Substitutions in a nanobody against a Halovivax redox protein

The target was a putative redox protein, regulator of disulfide bond formation, from Halovivax, possibly a single domain of it: MTNPSDADVTIDSRGATCPGPLMDLIGRVKTLDPGTTVALRTSERNSTTDVPAWLDEAGHDLVEIDEGDDEWTIYLEVT

The starting nanobody, numbered sequentially like the target, was: QVQLQESGGGLVQAGGSLRLSCAASGTIASVNIMGWYRQAPGKEREFVATISVDGITKYADSVKGRFTISRDNAKNTVYLQMNSLKPEDTAVYYCAVLSLFRGSFAYADLYWGQGTQVTVSS

Folding the sequences together gives this model.
């Protein structure tokens, strides 16, 4: 299991509703170098669908989605 | 390519009001979300408010009841009416447009403006 503190960048978007978490991710990823690992924390279930779909189309790698109670951490690598 | 031009920032006394505007030009998907983020010195950029083409609004808790977001779809322009301003509202305010090509978050593209300074003195 990956700890959020193990990623190069952590984005805490918990409490935000759609599309907040995705906007936070897109904005941050545009500033990051290839190979950077990112942990996106969200309390919005739709992020578990929208973020992977965006990552795939944008060409980034989804690493893992760690599921908790009403909370998710989405791990990705910038490519 | 999308260009965003913010205006309306400035210096205001606590309790005062400002109205920000941001005009978007270029290729913007018909399904889109416009909004405002802000960044205070030494802090991360934070969400303020968004509004969809259908008029659905969302606000950060810190600004609810004081700020009102609106848009003019014909002009692709978003506005932020900021009332009861506090020194804590001091920040660079950035306009954002999230285009949802094909109406999908998978094809989302995000653009930022250059920012406009808002300074609230006590």
């Amino acid at each position: 299991m990956t700890n959020p503190s193990d990623a190069d960048v952590t984005i805490d978007s918990r409490g935000a509703t759609c599309p907040g978490p995705l906007m936070d991710l897109i904005g941050r990823v545009k500033t990051l170098d290839p190979g950077t690992t990112v942990a996106l924390r969200t309390s919005e279930r739709n992020s578990t669908t929208d973020v992977p779909a965006w990552l795939d189309e944008a060409g980034h790698d989804l690493v893992e989605i760690d599921e908790g109670d009403d909370e998710w951490t989405i791990y990705l690598e910038v490519t | 390519q999308v260009q965003l031009q913010e205006s309306g920032g400035g210096l205001v006394q606590a309790g005062g009001s400002l109205r920000l505007s941001c005009a978007a030009s270029g290729t913007i998907a018909s399904v889109n979300i416009m909004g405002w983020y802000r960044q205070a010195p030494g802090k991360e950029r934070e969400f303020v408010a968004t509004i969809s083409v259908d008029g659905i609004t969302k606000y950060a808790d810190s600004v609810k009841g004081r700020f009102t977001i609106s848009r003019d779809n014909a002009k692709n322009t978003v506005y932020l009416q900021m009332n009861s301003l506090k020194p804590e509202d001091t920040a660079v305010y950035y306009c954002a447009v999230l285009s949802l090509f094909r109406g999908s978050f998978a094809y989302a593209d995000l653009y930022w403006g250059q920012g406009t300074q808002v300074t609230v003195s006590s």

All structures and effects on binding described here came from computation, not experiment.

Step 1 made the binder substitutions Leu98Lys and Tyr107Val, both in CDR3, and was predicted to bind far worse than the start. Leu98 had rested against the target's Pro19 and Met23, and Tyr107 against its Glu57, but the variant could not be placed reliably. A charge on that nonpolar proline and methionine surface was a plausible cause.

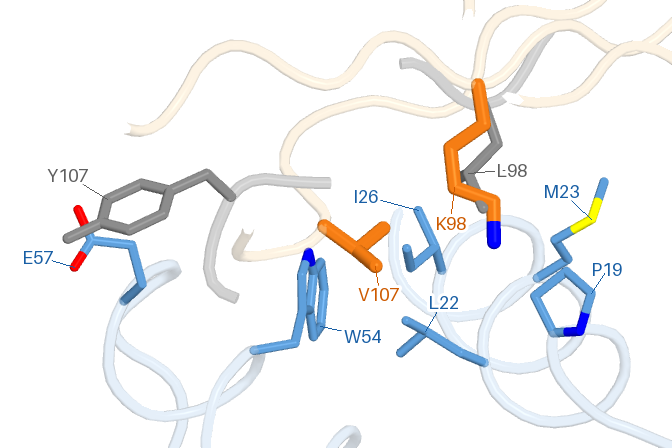
Leu98Lys and Tyr107Val are laid onto the earlier pose near the target's Pro19, Met23 and Glu57, with old side chains gray, new ones orange and target residues blue. Only one of the repeated predictions is pictured each time, with dashes for its possible hydrogen bonds; the text counts only contacts that most of the models share.

Step 2 combined Thr50Ser in CDR2 with Leu98Ile and Tyr107Phe, and was computed to be highly unfavorable. The original residues had touched the target's Met23, Pro19 and Glu57, and no trustworthy arrangement emerged without them. Each substitution was chemically mild, so shape may have mattered here. The start remained the current lead.

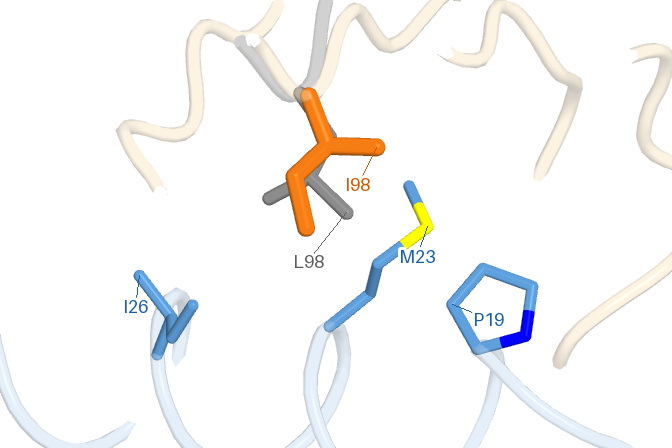
Leu98Ile is shown with the target's Pro19, Met23 and Ile26.

In step 3, Ser99Val and Phe105Tyr were predicted to stabilize the complex, and both were carried forward. Position 99 had no lasting contact before or after. Tyr105 kept the phenylalanine's contacts with the target's Cys18, Pro19, Leu22 and Asp50. A hydroxyl-bearing ring might suit this partly polar site, but the unchanged contacts left the gain unexplained.

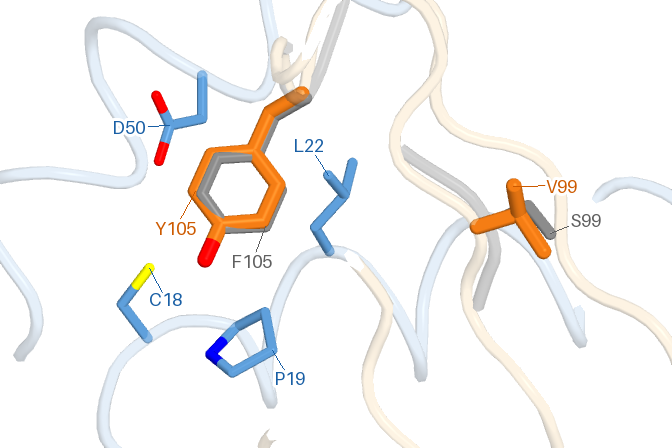
Phe105Tyr and Ser99Val are shown with the target's Cys18, Pro19, Leu22 and Asp50.

Step 4, Ile33Thr in CDR1 with Lys58Arg in CDR2, was predicted to bind better and became the current lead. Position 33 shifted from the target's Pro19 to its Met23, which the binder's Leu98 stopped touching. Lys58 had hydrogen-bonded to the target's Thr17 and Cys18 backbone, whereas Arg58 lay against Ala16 and formed a salt bridge with Asp24. That charge pairing may have helped.

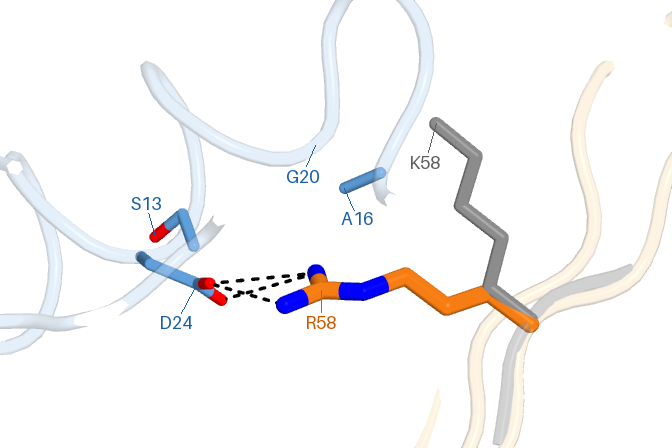
Lys58Arg is shown near the target's Ala16 and Asp24, with the old binder laid onto the new pose.

Step 5 introduced Gly35Ile, Arg58Trp and Ala108Trp, which were predicted to destabilize the complex severely and were not kept. Gly35 had grazed the target's Met23, Arg58 had paired with its Asp24, and the Ala108 backbone had hydrogen-bonded to its Trp54. The variant had no dependable placement, perhaps because bulky side chains crowded these sites.

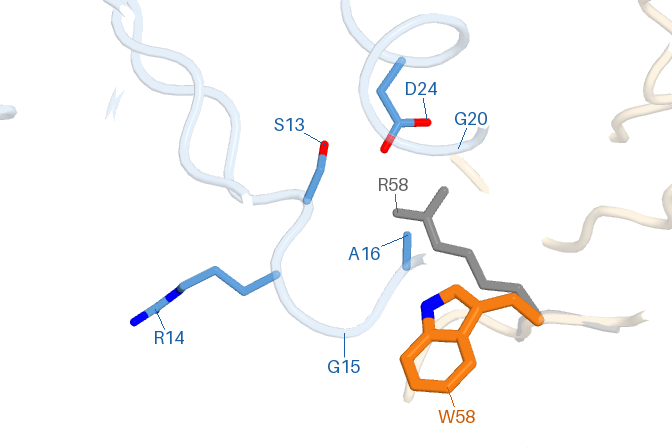
Arg58Trp is laid onto the earlier pose near the target's Ala16, Gly20 and Asp24.

With Thr50Tyr, Leu98Asp and Tyr107Lys, step 6 was predicted to bind much worse than the current lead. The replaced residues had met the target's Met23, Pro19 and Glu57, respectively, and the new binding geometry was uncertain. Lysine could in principle complement glutamate, but a large ring by the methionine or a carboxylate by the proline may have outweighed any benefit.

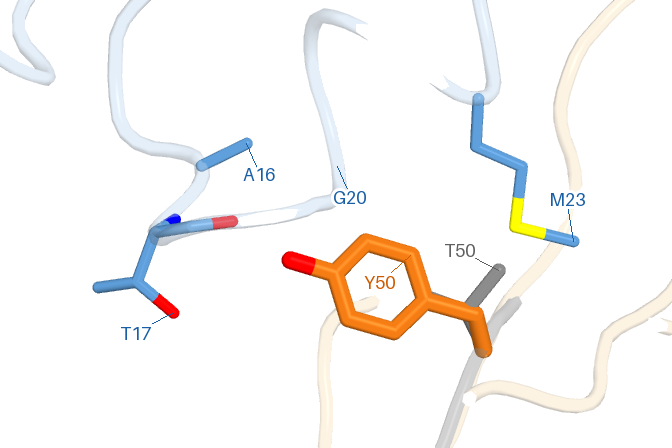
Thr50Tyr is laid onto the earlier pose near the target's Thr17, Gly20 and Met23.

Step 7 paired Arg58Asn with Tyr107Leu, was computed to be favorable, and became the current lead. Asn58 gave up the target's Ala16 and the Asp24 salt bridge for a hydrogen bond to Thr17. Leu107 still leaned on the target's Glu57, and the binder's Leu98 regained Met23. Neither the salt bridge nor an aromatic ring at 107 appeared essential.

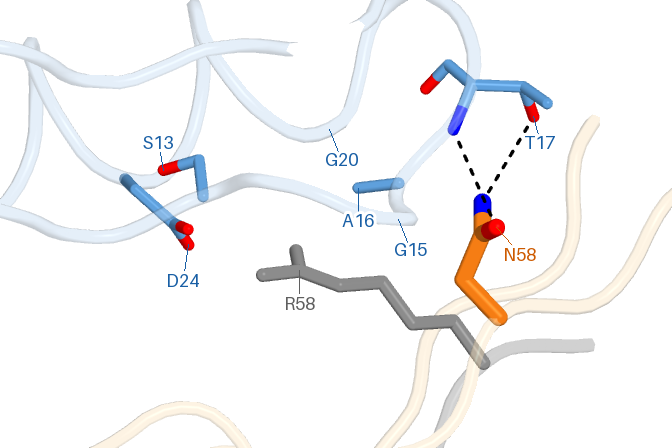
Arg58Asn is shown with the target's Ala16, Thr17 and Asp24.

Val31Ile, Ser52Val and Ile56Ser, in step 8, were together predicted to bind better and were all retained. Position 31 stayed clear of the target, Val52 newly brushed its Cys18 and Pro19, and Ser56 lost the isoleucine's faint contact with its Thr17. Valine may have added a little nonpolar cover, though such marginal contacts explained little.

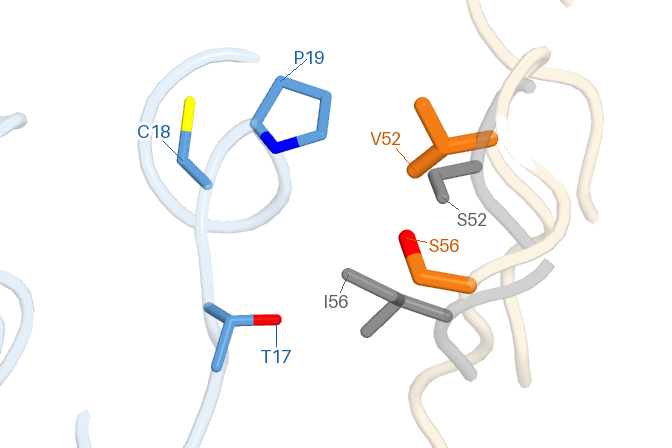
Ser52Val and Ile56Ser are shown with the target's Thr17, Cys18 and Pro19.

Step 9 made Tyr105Asn and Ala106Thr, a pair computed to be strongly unfavorable. Asn105 kept the target's Leu22 and Asp50, even hydrogen-bonding to the latter, but lost Cys18 and Pro19. Thr106 still touched the target's Ala53. In the binder's framework, Tyr37 gained packing against the target's Asp24, while Glu44 lost packing against its Arg28. The new hydrogen bond probably could not repay the ring's lost coverage.

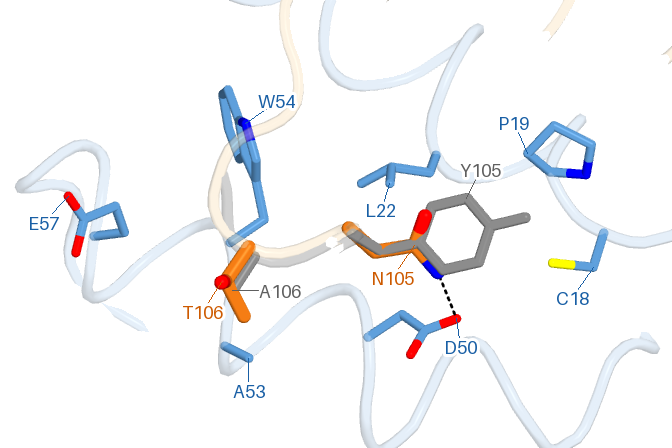
Tyr105Asn and Ala106Thr are shown with the target's Cys18, Pro19, Leu22, Asp50 and Ala53.

In step 10, Leu98Ile, Ala106Val and Leu110Lys were predicted to destabilize the complex greatly, leaving the current lead in place. Leu110 had nestled against the target's Met23 and Ile26, with a backbone hydrogen bond to its Lys30. No credible complex was modelled. Lysine would bring charge to nonpolar residues beside another lysine, although the altered shapes by the target's Pro19 and Ala53 could also have hurt.

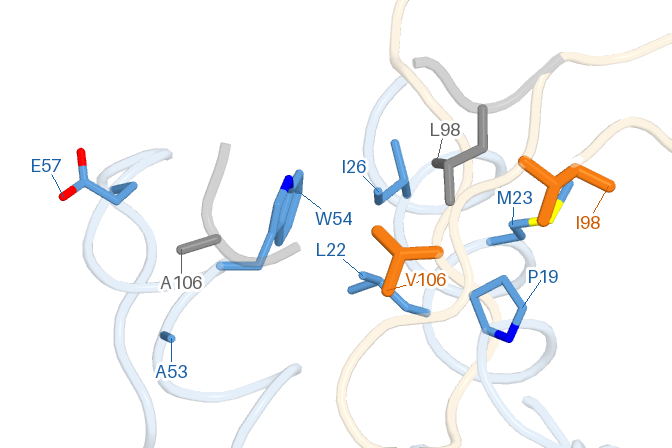
Ala106Val and Leu98Ile are laid onto the earlier pose near the target's Pro19, Met23 and Ala53.

Step 11 brought in Asn58Tyr, Tyr105His and Ala106His, and was predicted to bind far worse. Asn58, which in the current lead sat against the target's Ala16, gave way to a tyrosine with no consistent partner. His106 stayed on the target's Ala53, while His105 held Leu22 and Asp50 but lost Cys18 and Pro19. As with asparagine, a smaller polar residue seemed unable to span that site.

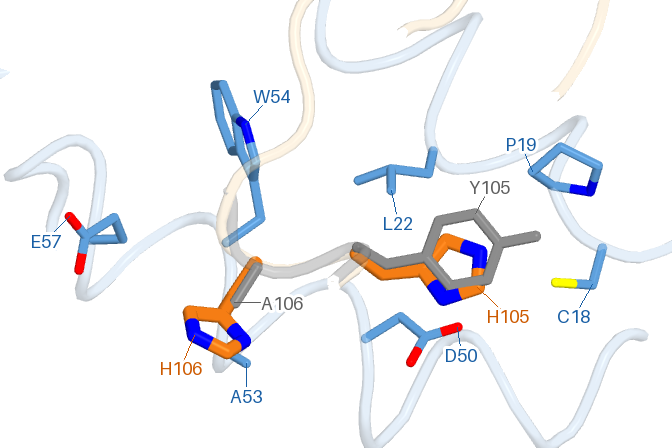
Tyr105His and Ala106His are shown with the target's Cys18, Pro19, Leu22, Asp50 and Ala53.

Asn58Tyr and Leu98Met made up step 12, which was computed to be unfavorable and was set aside. Tyr58 touched the target's Thr17 instead of Ala16, and Met98 preserved the contacts with its Pro19 and Met23. The binder's Glu44 lost its packing against the target's Arg28. Flexible, nonpolar methionine may have imitated leucine tolerably, but either substitution could have caused the decline.

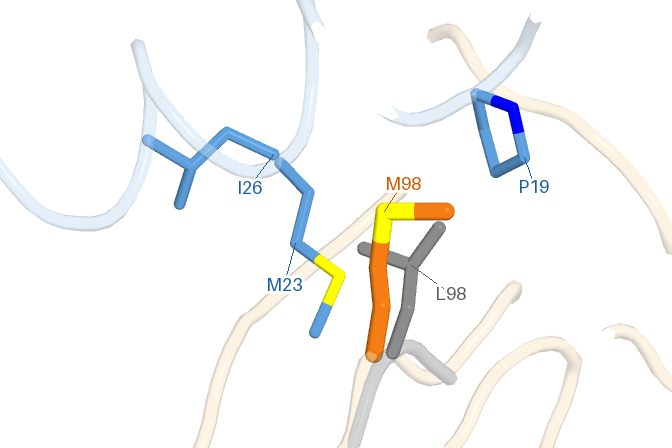
Leu98Met is shown with the target's Pro19, Met23 and Ile26.

Step 13, Ala106Tyr with Ala108Ile, was predicted to destabilize the complex substantially. Ala106 had touched the target's Ala53, and the Ala108 backbone had bonded to its Trp54, but the variant's position was unresolved. This stretch of CDR3 probably ran too close to the target helix to admit much bulk.

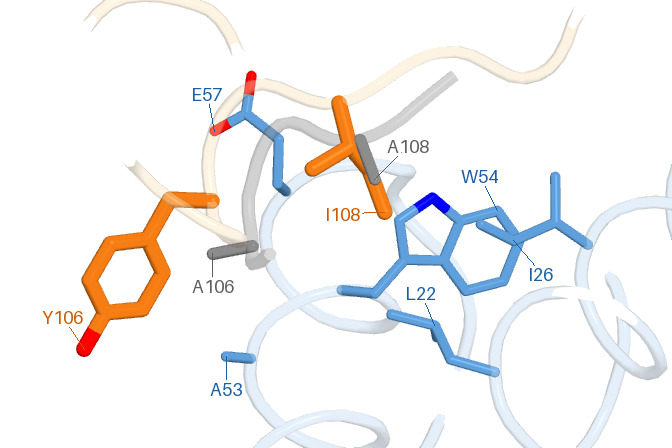
Ala108Ile and Ala106Tyr are shown with the target's Ala53, Trp54 and Glu57.

For step 14, Thr33Val and Leu98Val, the computed effect was very unfavorable. In the current lead both positions touched the target's Pro19 and Met23, whereas the variant yielded no reliable structure of the complex. Valine is nonpolar, but it is shorter than leucine and branches nearer the backbone, so it may have fitted poorly at 98.

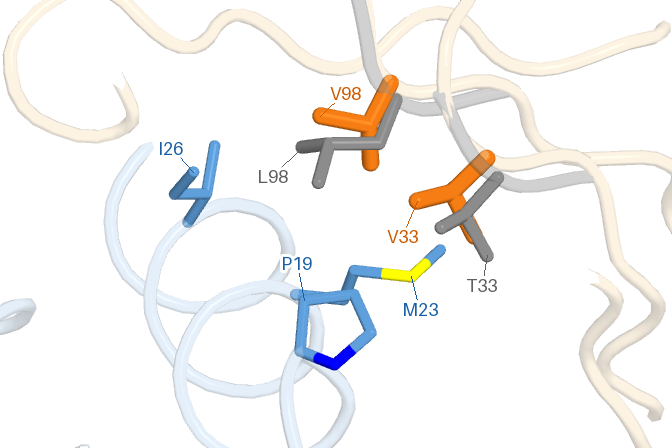
Thr33Val and Leu98Val are shown with the target's Pro19, Met23 and Ile26.

Step 15 made Asp109Arg and Leu110Tyr and was predicted to bind much worse. Asp109 had formed a salt bridge with the target's Lys30, and Leu110 had covered its Met23 and Ile26. The variant could not be positioned with any certainty. Reversing the charge likely turned attraction into repulsion, and tyrosine may have overfilled the leucine's place.

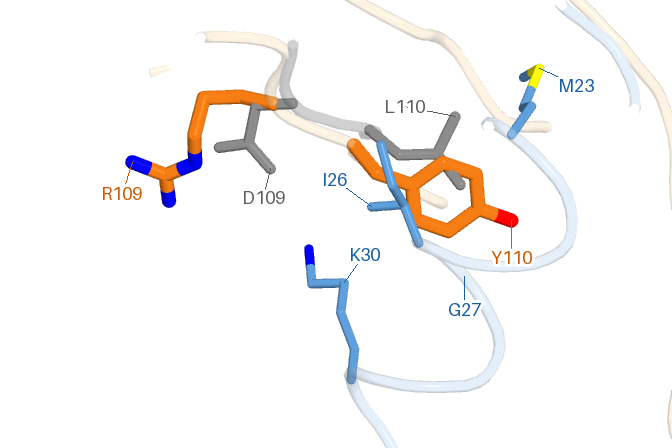
Leu110Tyr and Asp109Arg are shown with the target's Met23, Ile26 and Lys30.

Thr33Asn and Thr50Val, in step 16, were computed to be highly unfavorable. Asn33 kept the target's Pro19 but lost its Met23, which Val50 still touched as threonine had. The binder's Asn58 also left the target's Ala16. Thinner nonpolar packing may have contributed, though these modest changes hardly explained so large a drop.

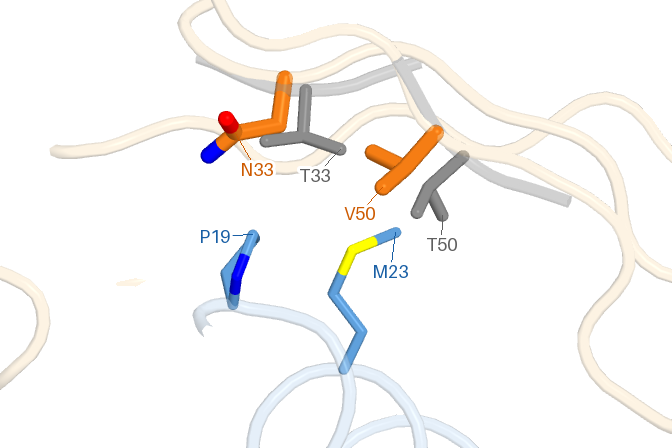
Thr33Asn and Thr50Val are shown with the target's Pro19 and Met23.

Step 17 combined Asn32Ser with Tyr105Phe and was predicted to bind worse than the current lead. Ser32 lost a glancing contact with the target's Pro19, while Phe105 kept its Cys18, Pro19, Leu22 and Asp50. Together with step 3, this suggested a preference for tyrosine, though neither step changed position 105 alone.

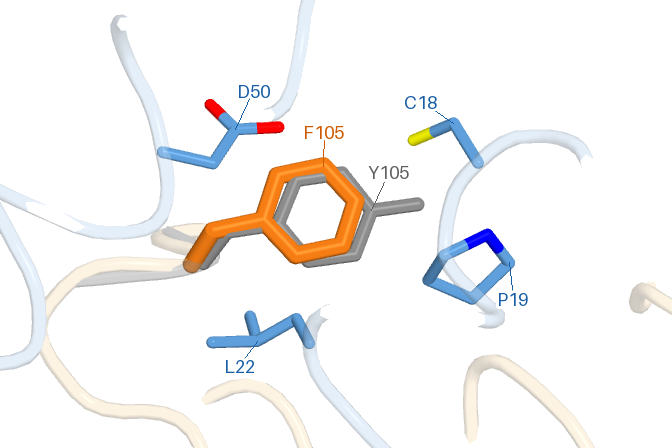
Tyr105Phe is shown with the target's Cys18, Pro19, Leu22 and Asp50.

The best design overall came from step 8, carrying Val31Ile, Ile33Thr, Ser52Val, Ile56Ser, Lys58Asn, Ser99Val, Phe105Tyr and Tyr107Leu. It had a confidently modelled interface and was predicted to bind far better than the start.

Its sequence was: QVQLQESGGGLVQAGGSLRLSCAASGTIASINTMGWYRQAPGKEREFVATIVVDGSTNYADSVKGRFTISRDNAKNTVYLQMNSLKPEDTAVYYCAVLVLFRGSYALADLYWGQGTQVTVSS

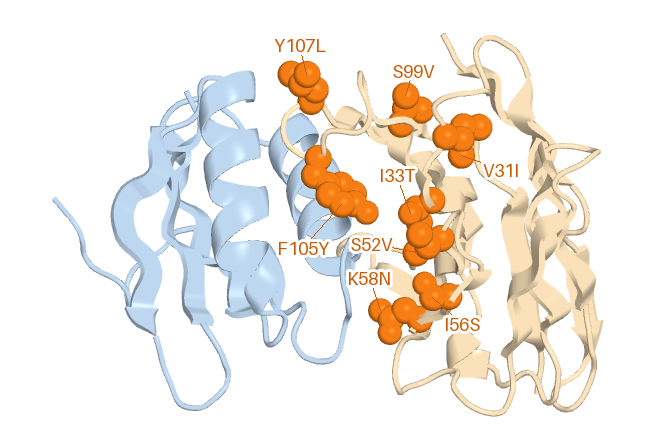
The whole final complex is shown with the target pale blue, the binder pale orange and side chains that differ from the start as orange spheres.

Because every step changed several residues, preferences at single positions remained inferences. The predictions favored close, largely nonpolar cover of the target's Pro19, Met23 and Ile26, supplied by the binder's Thr33, Thr50, Leu98 and Leu110. They also favored a large aromatic ring at binder position 105, preferably tyrosine, spanning the target's Cys18, Pro19, Leu22 and Asp50. Alanines at 106 and 108 suited the close approach to the target's Ala53 and Trp54, with leucine at 107 against its Glu57.

Around this core, the favored design placed the binder's Asp109 and Glu44 in salt bridges with the target's Lys30 and Arg28, Tyr37 in hydrogen bonds with its Asp24, and a compact, polar Asn58 by its Ala16. The predictions argued against replacing Leu98 or Leu110, especially with charged residues, and against a positive charge at 109, smaller polar residues at 105, aromatic rings at 58, and added bulk at 106 or 108.